# Designing a minibinder against an Anaerobiospirillum DUF4878 protein

The target is a DUF4878 domain-containing protein from Anaerobiospirillum, or possibly one domain of it.

Target sequence: MASKLTLIALALSATLISSACSEQSKPDKVAKNFLDSIYSGNVNHAVKLMYKPKDAAAYEDDLVAQIKSISQKARIGANTLGGYKGAQTISVSDEGDEHIVSMQLSFGDGTELESVTTLVKHDNSYLVKLL

Starting binder sequence: NLLERLRSEYRFPTRARFEARDGSPLTLEISYSADEIMIVFALIARLRKPPIDSAEELERAAERLFEELEREFEAAQ

Structure prediction before any mutation:
């Protein structure tokens, strides 16, 4: 079966990455809370942080089940890397009504992953948009 | 079906950092679905073991190891 996995290797993208995450904003705090919730199995909290269309009540149970599945897989995967240790903001950028947060995730074996989380501002709250 | 869409359509954009044999930084950009979460973490863990000399070598190793891991995960079912 064909996987849609995309692999691109780059040699020069890390030359300017600073360790300083001196600025916190609400979108990056929400993104960190979401990732921490996923990796700690706090599924209901993760779902609370997600943006949901107005008809979300019709599929809320399905959403919770899917986020639980993602959390379980992420926790198992993180154990392969020695366990999730946390997330730290790399950058926040605004693209229209979306807020793109890049986070550095750290793991117990020393692995560092850069993960991108997209948020929208709705009713003065920042919420994670996965769909 | 929201469950199927989140599983099949959403992609997790991730950059994994590696260090080349000479100490220079290497990055693997990975985009994967919810069904691929565990296999991608296993891929990253395996890629950290052998020394890698270049971005081209990293990409080839990632492609080879992903195919091997797909066979391993399918066989475990």
């Amino acid at each position: 079966m064909a996987s849609k996995l995309t692999l691109i290797a780059l040699a020069l993208s890390a030359t300017l990455i600073s360790s300083a995450c001196s600025e916190q904003s609400k979108p990056d705090k929400v993104a960190k809370n979401f990732l921490d919730s996923i990796y700690s199995g706090n599924v209901n909290h993760a779902v609370k942080l997600m943006y949901k269309p107005k008809d979300a009540a019709a599929y809320e149970d399905d959403l919770v089940a899917q986020i639980k599945s993602i959390s379980q897989k992420a926790r198992i995967g993180a154990n392969t890397l020695g366990g999730y240790k946390g997330a730290q903001t790399i950058s926040v950028s605004d693209e229209g009504d979306e807020h793109i947060v890049s986070m550095q995730l750290s793991f117990g074996d020393g692995t560092e992953l850069e993960s991108v989380t997209t948020l929208v501002k709705h009713d003065n709250s920042y919420l994670v948009k996965l769909l | 079906n929201l469950l199927e869409r989140l599983r099949s359509e959403y992609r997790f954009p991730t950059r994994a950092r590696f260090e080349a044999r000479d100490g220079s930084p290497l990055t693997l950009e990975i985009s994967y679905s919810a069904d691929e979460i565990m296999i991608v973490f296993a891929l990253i863990a395996r890629l950290r073991k052998p020394p890698i000399d270049s971005a081209e070598e990293l990409e080839r190793a990632a492609e080879r190891l992903f195919e091997e891991l797909e066979r391993e995960f399918e066989a475990a079912q």

All structures here are models, and every effect on binding is a computed estimate that no experiment has tested.

## 1. p.Met38Glu

The first candidate carries p.Met38Glu, in the binder's second helix, and is predicted to be neutral. Met38 lies against Lys73 and Ile76 on a target helix, and glutamate keeps both contacts. A negative charge beside a lysine might seem attractive, but no salt bridge appears. The starting design remains the running best.

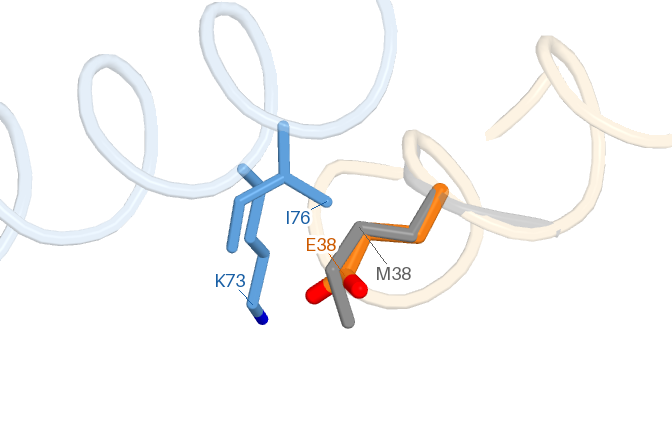
The p.Met38Glu change beside target Lys73 and Ile76, with the old side chain in gray, the new one in orange and target residues in blue. The close-ups each come from a single predicted structure, whose polar contacts are dashed; the text counts only contacts that most of the models share.

## 2. p.Ala16Met

With p.Ala16Met, in the binder's first strand, computed binding goes down. Alanine only grazes target Glu112 and Leu113, whereas methionine rests against Leu113. Meanwhile, binder Phe41 loses its own contact with Leu113, and binder Arg17 loses its backbone hydrogen bond to target Glu112 as its salt bridge moves to Glu114. The larger side chain probably crowds its neighbors and disturbs the pairing of the strands, so Ala16 stays.

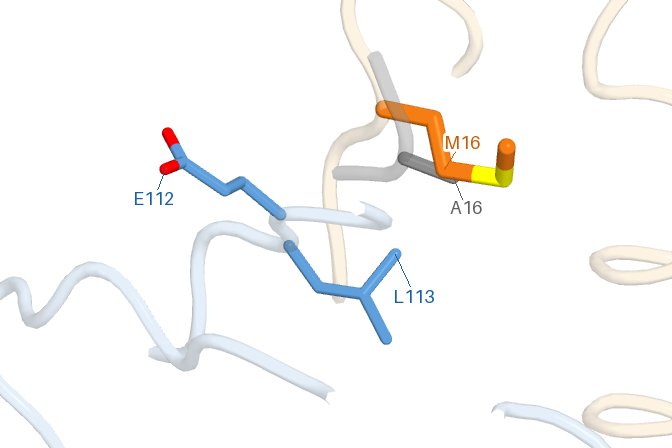
The p.Ala16Met change with target Glu112 and Leu113.

## 3. p.Glu29Asp

Shortening a side chain in the binder's second strand with p.Glu29Asp leaves predicted binding about the same. Glu29 forms a backbone hydrogen bond with target Ile8 and touches both Ile8 and Leu10. Aspartate no longer reaches Leu10 but keeps the Ile8 contacts, which suggests that the backbone pairing matters more than side-chain length. The change is not kept.

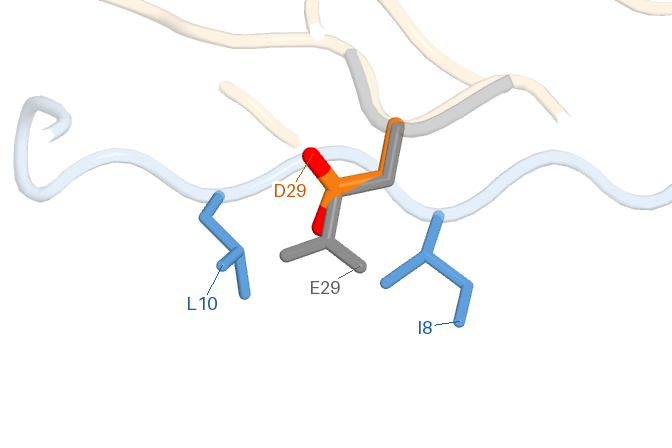
The p.Glu29Asp change with target Ile8 and Leu10.

## 4. p.Glu63Tyr

The calculation has no real preference for or against p.Glu63Tyr, in the binder's third helix. Glutamate just brushes target Leu7, and tyrosine makes no consistent contact with the target. An aromatic ring offers plenty of surface to bury, but this one finds no partner across the interface. The running best is unchanged.

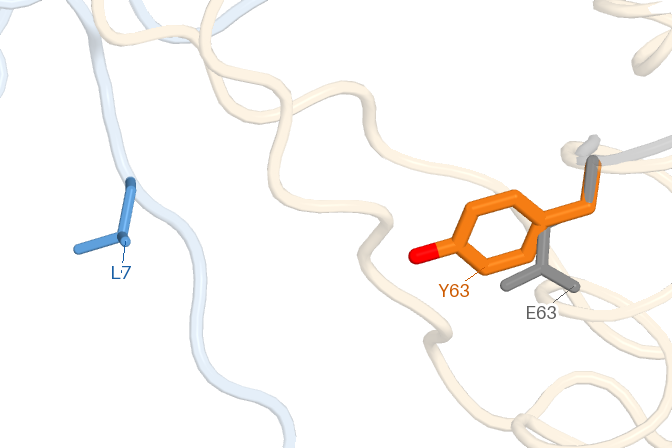
The p.Glu63Tyr change near target Leu7.

## 5. p.Leu58Val

The candidate with p.Leu58Val, also in the third helix, is predicted to bind more weakly. Both side chains sit against target Ala9, and binder Glu59 even gains a hydrogen bond to that residue's backbone. Binder Arg17 loses its salt bridge to target Glu112, but that also happens in the neutral candidates 3 and 4.

The contacts therefore give no clear explanation. Valine is shorter than leucine and its branching suits a helix less well, so it may fill or support this site poorly. Leu58 is retained.

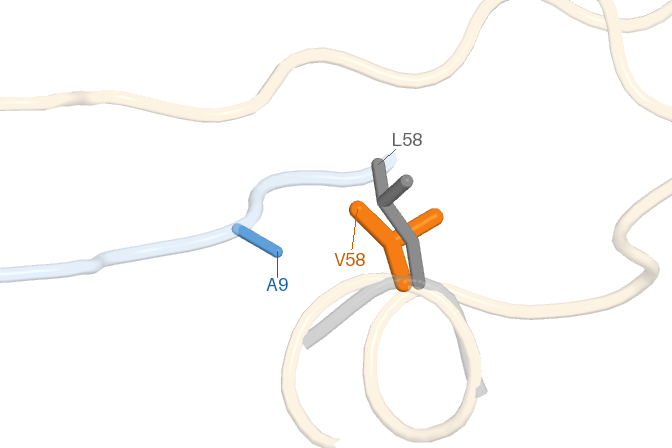
The p.Leu58Val change with target Ala9.

## 6. p.Phe66Tyr

Adding a hydroxyl in the third helix through p.Phe66Tyr has a neutral predicted effect. Phenylalanine leans on target Leu5. Tyrosine does too, and it also touches and hydrogen bonds to target Ser3. A new hydrogen bond often brings little when it merely replaces one to water, which may be the case here. The starting design is still the running best.

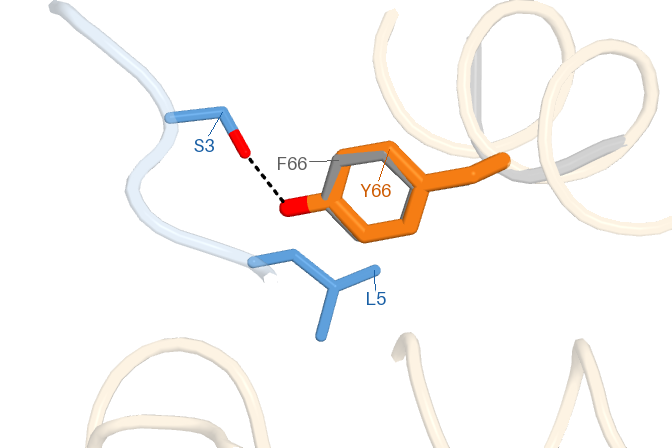
The p.Phe66Tyr change with target Ser3 and Leu5.

## 7. p.Leu2Tyr

At the start of the binder's first helix, p.Leu2Tyr is predicted to make binding tighter. Leucine contacts target Tyr59, Leu63 and Leu131. Tyrosine keeps Leu131 and exchanges the other two for Pro53, in a target loop. Next door, binder Leu3 gains a hydrogen bond to target Gln66 that involves the backbone.

Aromatic rings stack well against proline, so the new pairing plausibly helps seat this end of the helix. This candidate becomes the running best.

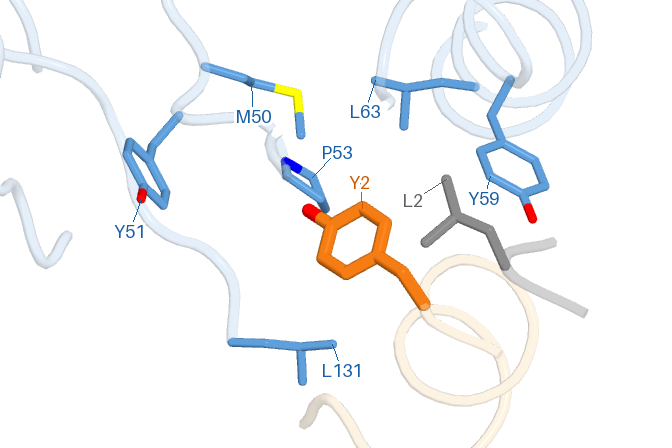
The p.Leu2Tyr change among target Met50, Tyr51, Pro53, Tyr59, Leu63 and Leu131.

## 8. p.Thr27Ile

Introducing p.Thr27Ile into the second strand produces a candidate that scores level with the running best. In the running best, threonine has only a glancing contact with target Ser13. Isoleucine meets target Leu12 and shows a backbone hydrogen bond to Leu10, a bond that threonine also makes in the starting design. Both residues are beta-branched and suit a strand, and the added hydrophobic contact appears to be worth little. Thr27 stays.

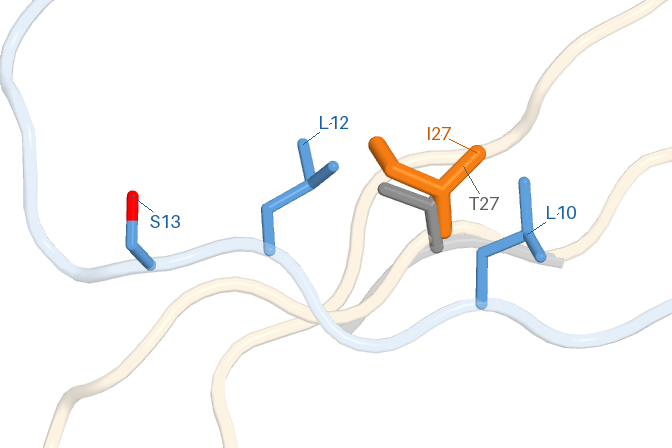
The p.Thr27Ile change with target Leu10, Leu12 and Ser13.

## 9. p.Glu29Ala

Computed binding holds steady with p.Glu29Ala, a deeper cut at a second-strand position already shortened to aspartate. In the running best, Glu29 is only loosely in touch with target Leu7 and Leu10, and alanine is similarly marginal against Leu7 and Ile8. Since neither replacement matters much, this side chain seems to contribute little. The change is set aside.

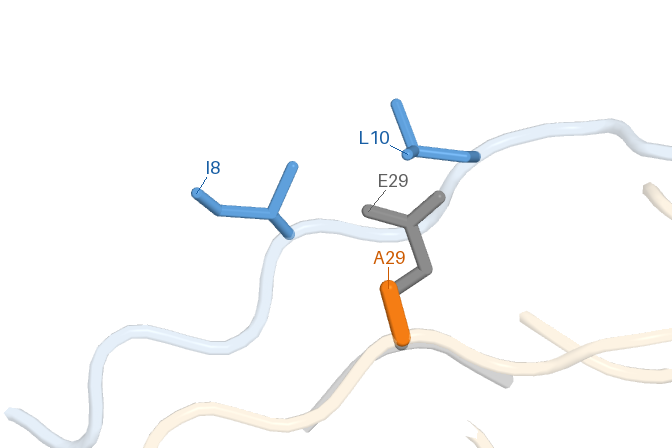
The p.Glu29Ala change with target Ile8 and Leu10.

## 10. p.Asp35Gln

Removing a charge from the second helix with p.Asp35Gln is predicted to make little difference. Aspartate forms a salt bridge with target Lys73, while glutamine hardly reaches the lysine. Salt bridges exposed to water are often worth little, and this one may be of that kind. The running best keeps Asp35.

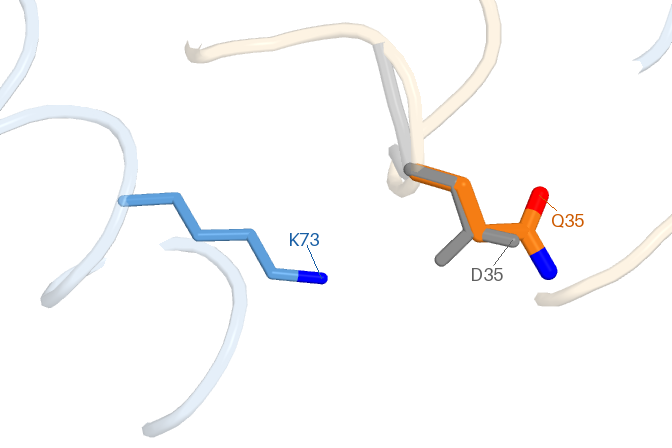
The p.Asp35Gln change with target Lys73.

## 11. p.Met38Leu

Another second-helix change, p.Met38Leu, is neither favored nor disfavored by the calculation. Leucine lies against target Lys73 and Ile76, just as methionine does. With glutamate also tolerated, the position behaves like a rim site, where a moderately long side chain can supply the contact whether or not it is charged. Met38 remains.

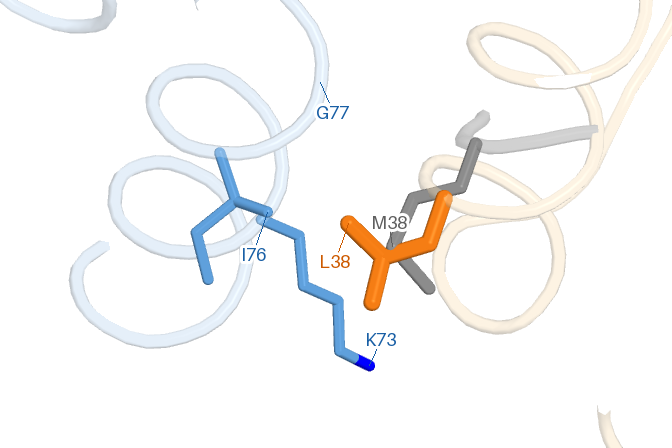
The p.Met38Leu change with target Lys73, Ile76 and Gly77.

## 12. p.Glu63Met

The candidate carrying p.Glu63Met in the third helix scores about the same as the running best. Glutamate has no lasting target contact in that design, and methionine only skims target Leu7. As with tyrosine, a more hydrophobic residue gains nothing, probably because the position is too peripheral. The change is not carried forward.

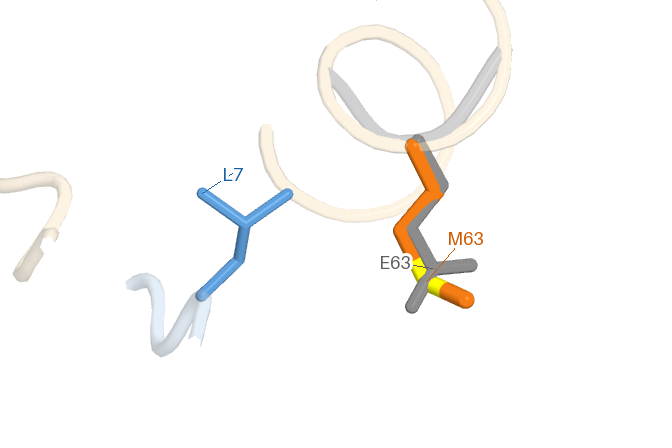
The p.Glu63Met change near target Leu7.

## 13. p.Leu43Glu

In the second helix, p.Leu43Glu is predicted to be strongly deleterious. Neither leucine nor glutamate makes a steady contact with the target, so the effect appears to be indirect. On the same helix, binder Ile37 loses target Ile70 and binder Phe41 loses target Tyr39. Farther away, binder Arg17 loses its hydrogen bond to target Gln104.

Leu43 may belong to the binder's own hydrophobic core, where a buried charge would be costly and could shift the helix. A residue can matter greatly without touching the target. The running best keeps its leucine.

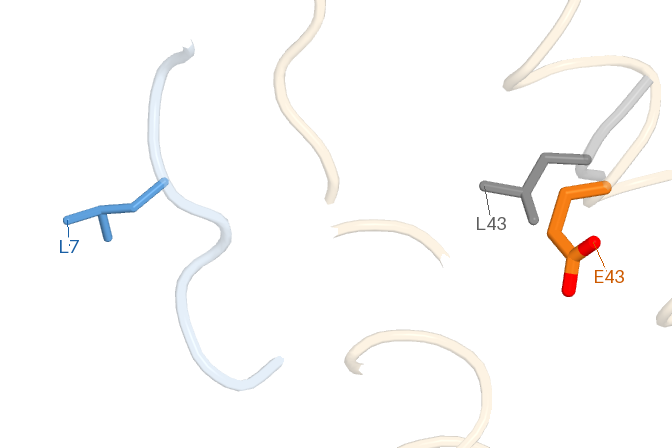
The p.Leu43Glu change, with target Leu7 also drawn.

## 14. p.Arg15Lys

Swapping one positive residue for another with p.Arg15Lys, in the first strand, leaves computed binding essentially unchanged. Arginine engages target Glu114 through a backbone hydrogen bond, side-chain packing and a salt bridge. Lysine keeps all but the salt bridge. Here too, strand pairing seems more important than the charge pair, and Arg15 is left in place.

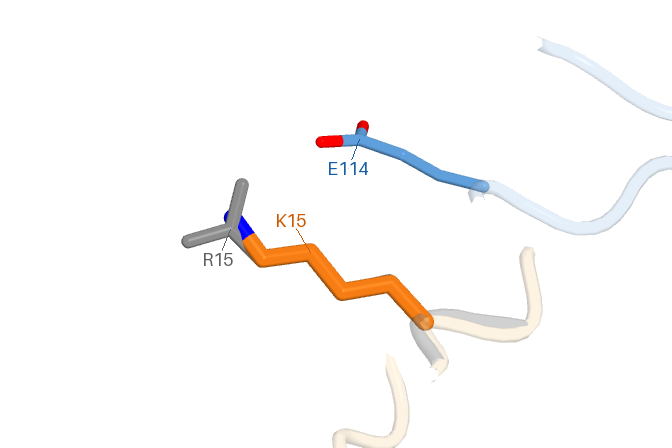
The p.Arg15Lys change with target Glu114.

## 15. p.Leu3Ala

The calculation favors p.Leu3Ala, in the first helix. Leucine contacts target Tyr59, Asp62 and Leu63 and has the hydrogen bond to Gln66, whereas alanine touches only Asp62. Its neighbors, however, take up those partners: binder Asn1 now meets target Tyr59, Tyr2 reaches Leu63, and Leu6 meets Gln66.

A likely reading is that leucine props the helix away from its best position, while the small, helix-friendly alanine lets it settle. The running best now carries both p.Leu2Tyr and p.Leu3Ala.

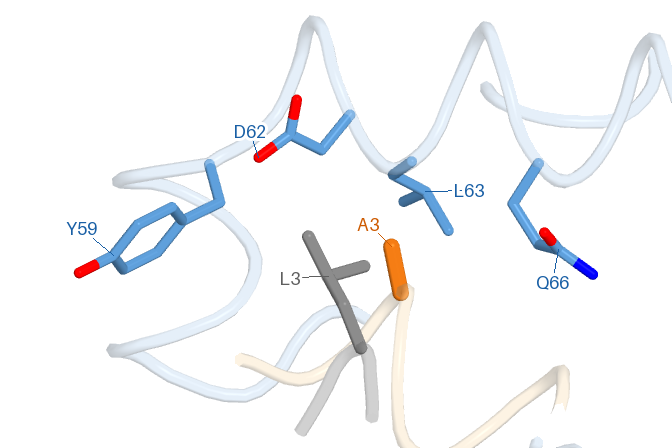
The p.Leu3Ala change with target Tyr59, Asp62, Leu63 and Gln66.

## 16. p.Ala3Phe

Placing a ring at the same position with p.Ala3Phe gives a candidate that scores below the running best. Phenylalanine extends beyond alanine's partner, target Asp62, to Ala56, Tyr59 and Leu63. In exchange, binder Asn1 loses target Tyr59, Tyr2 loses Leu63, and Arg7 loses Gln66. This fits the leucine result: bulk at position 3 seems to make contacts at the expense of the rest of the helix. Ala3 is retained.

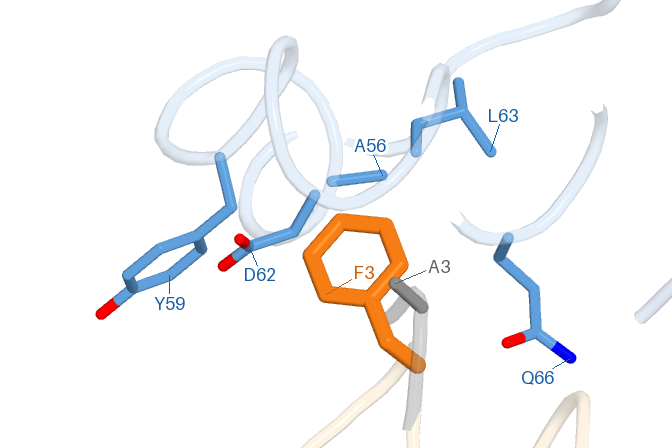
The p.Ala3Phe change with target Ala56, Tyr59, Asp62, Leu63 and Gln66.

## 17. p.Arg48Lys

In the second helix, p.Arg48Lys is predicted to be neutral. Arginine lies against target Asp109 and Thr111, forming a salt bridge with Asp109 and hydrogen bonds to its backbone and to Thr111. Lysine keeps only the packing and hydrogen bond with Thr111. The Asp109 interactions look substantial but appear dispensable in the model. The running best stays as it is.

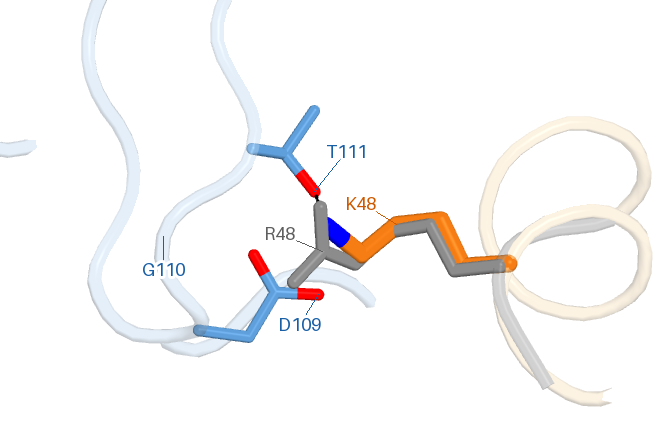
The p.Arg48Lys change with target Asp109, Gly110 and Thr111.

## The resulting design

The best design overall is candidate 15, which combines p.Leu2Tyr and p.Leu3Ala. It is predicted to bind more tightly than the starting design, and its interface is modeled with confidence.

Final binder sequence: NYAERLRSEYRFPTRARFEARDGSPLTLEISYSADEIMIVFALIARLRKPPIDSAEELERAAERLFEELEREFEAAQ

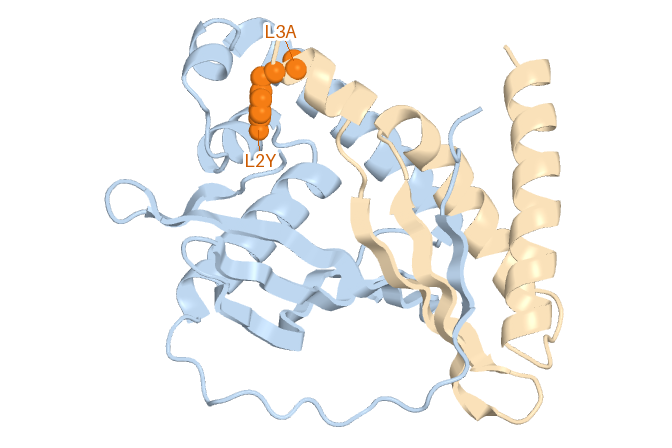
The whole final complex, with the target in pale blue, the binder in pale orange and the side chains that differ from the start as orange spheres.

## What this target wants from a binder

The modeled interface rests on two strand pairings and on hydrophobic packing. Binder Pro13, Arg15 and Arg17 pair through their backbones with target Val116, Glu114 and Glu112, while binder Thr27, Glu29 and Ser31 pair with target Leu10, Ile8 and Thr6. Binder Phe41 sits among target Tyr39, Gly77, Ala78, Leu81, Phe107 and Leu113. Binder Phe12, Ala34 and Ile37 cover target Ile70, and binder Leu6 and Tyr10 cover target Leu130 and Leu131. None of these hydrophobic binder residues is varied here, so their importance is inferred from the structure alone.

The predictions favor a large residue beside a small one at the start of the first helix: tyrosine at binder position 2, reaching target Pro53 and Leu131, and alanine at position 3, facing target Asp62. They also favor keeping alanine at position 16, leucine at 58 against target Ala9, and leucine at 43, which probably supports the fold.

Binder positions 27, 29, 38, 63 and 66 tolerate the replacements tried, and the salt bridges from positions 15, 35 and 48 can each be lost individually with little computed cost. What the predictions disfavor is bulk at positions 3 and 16, shortening Leu58 to valine and, most strongly, a negative charge at position 43.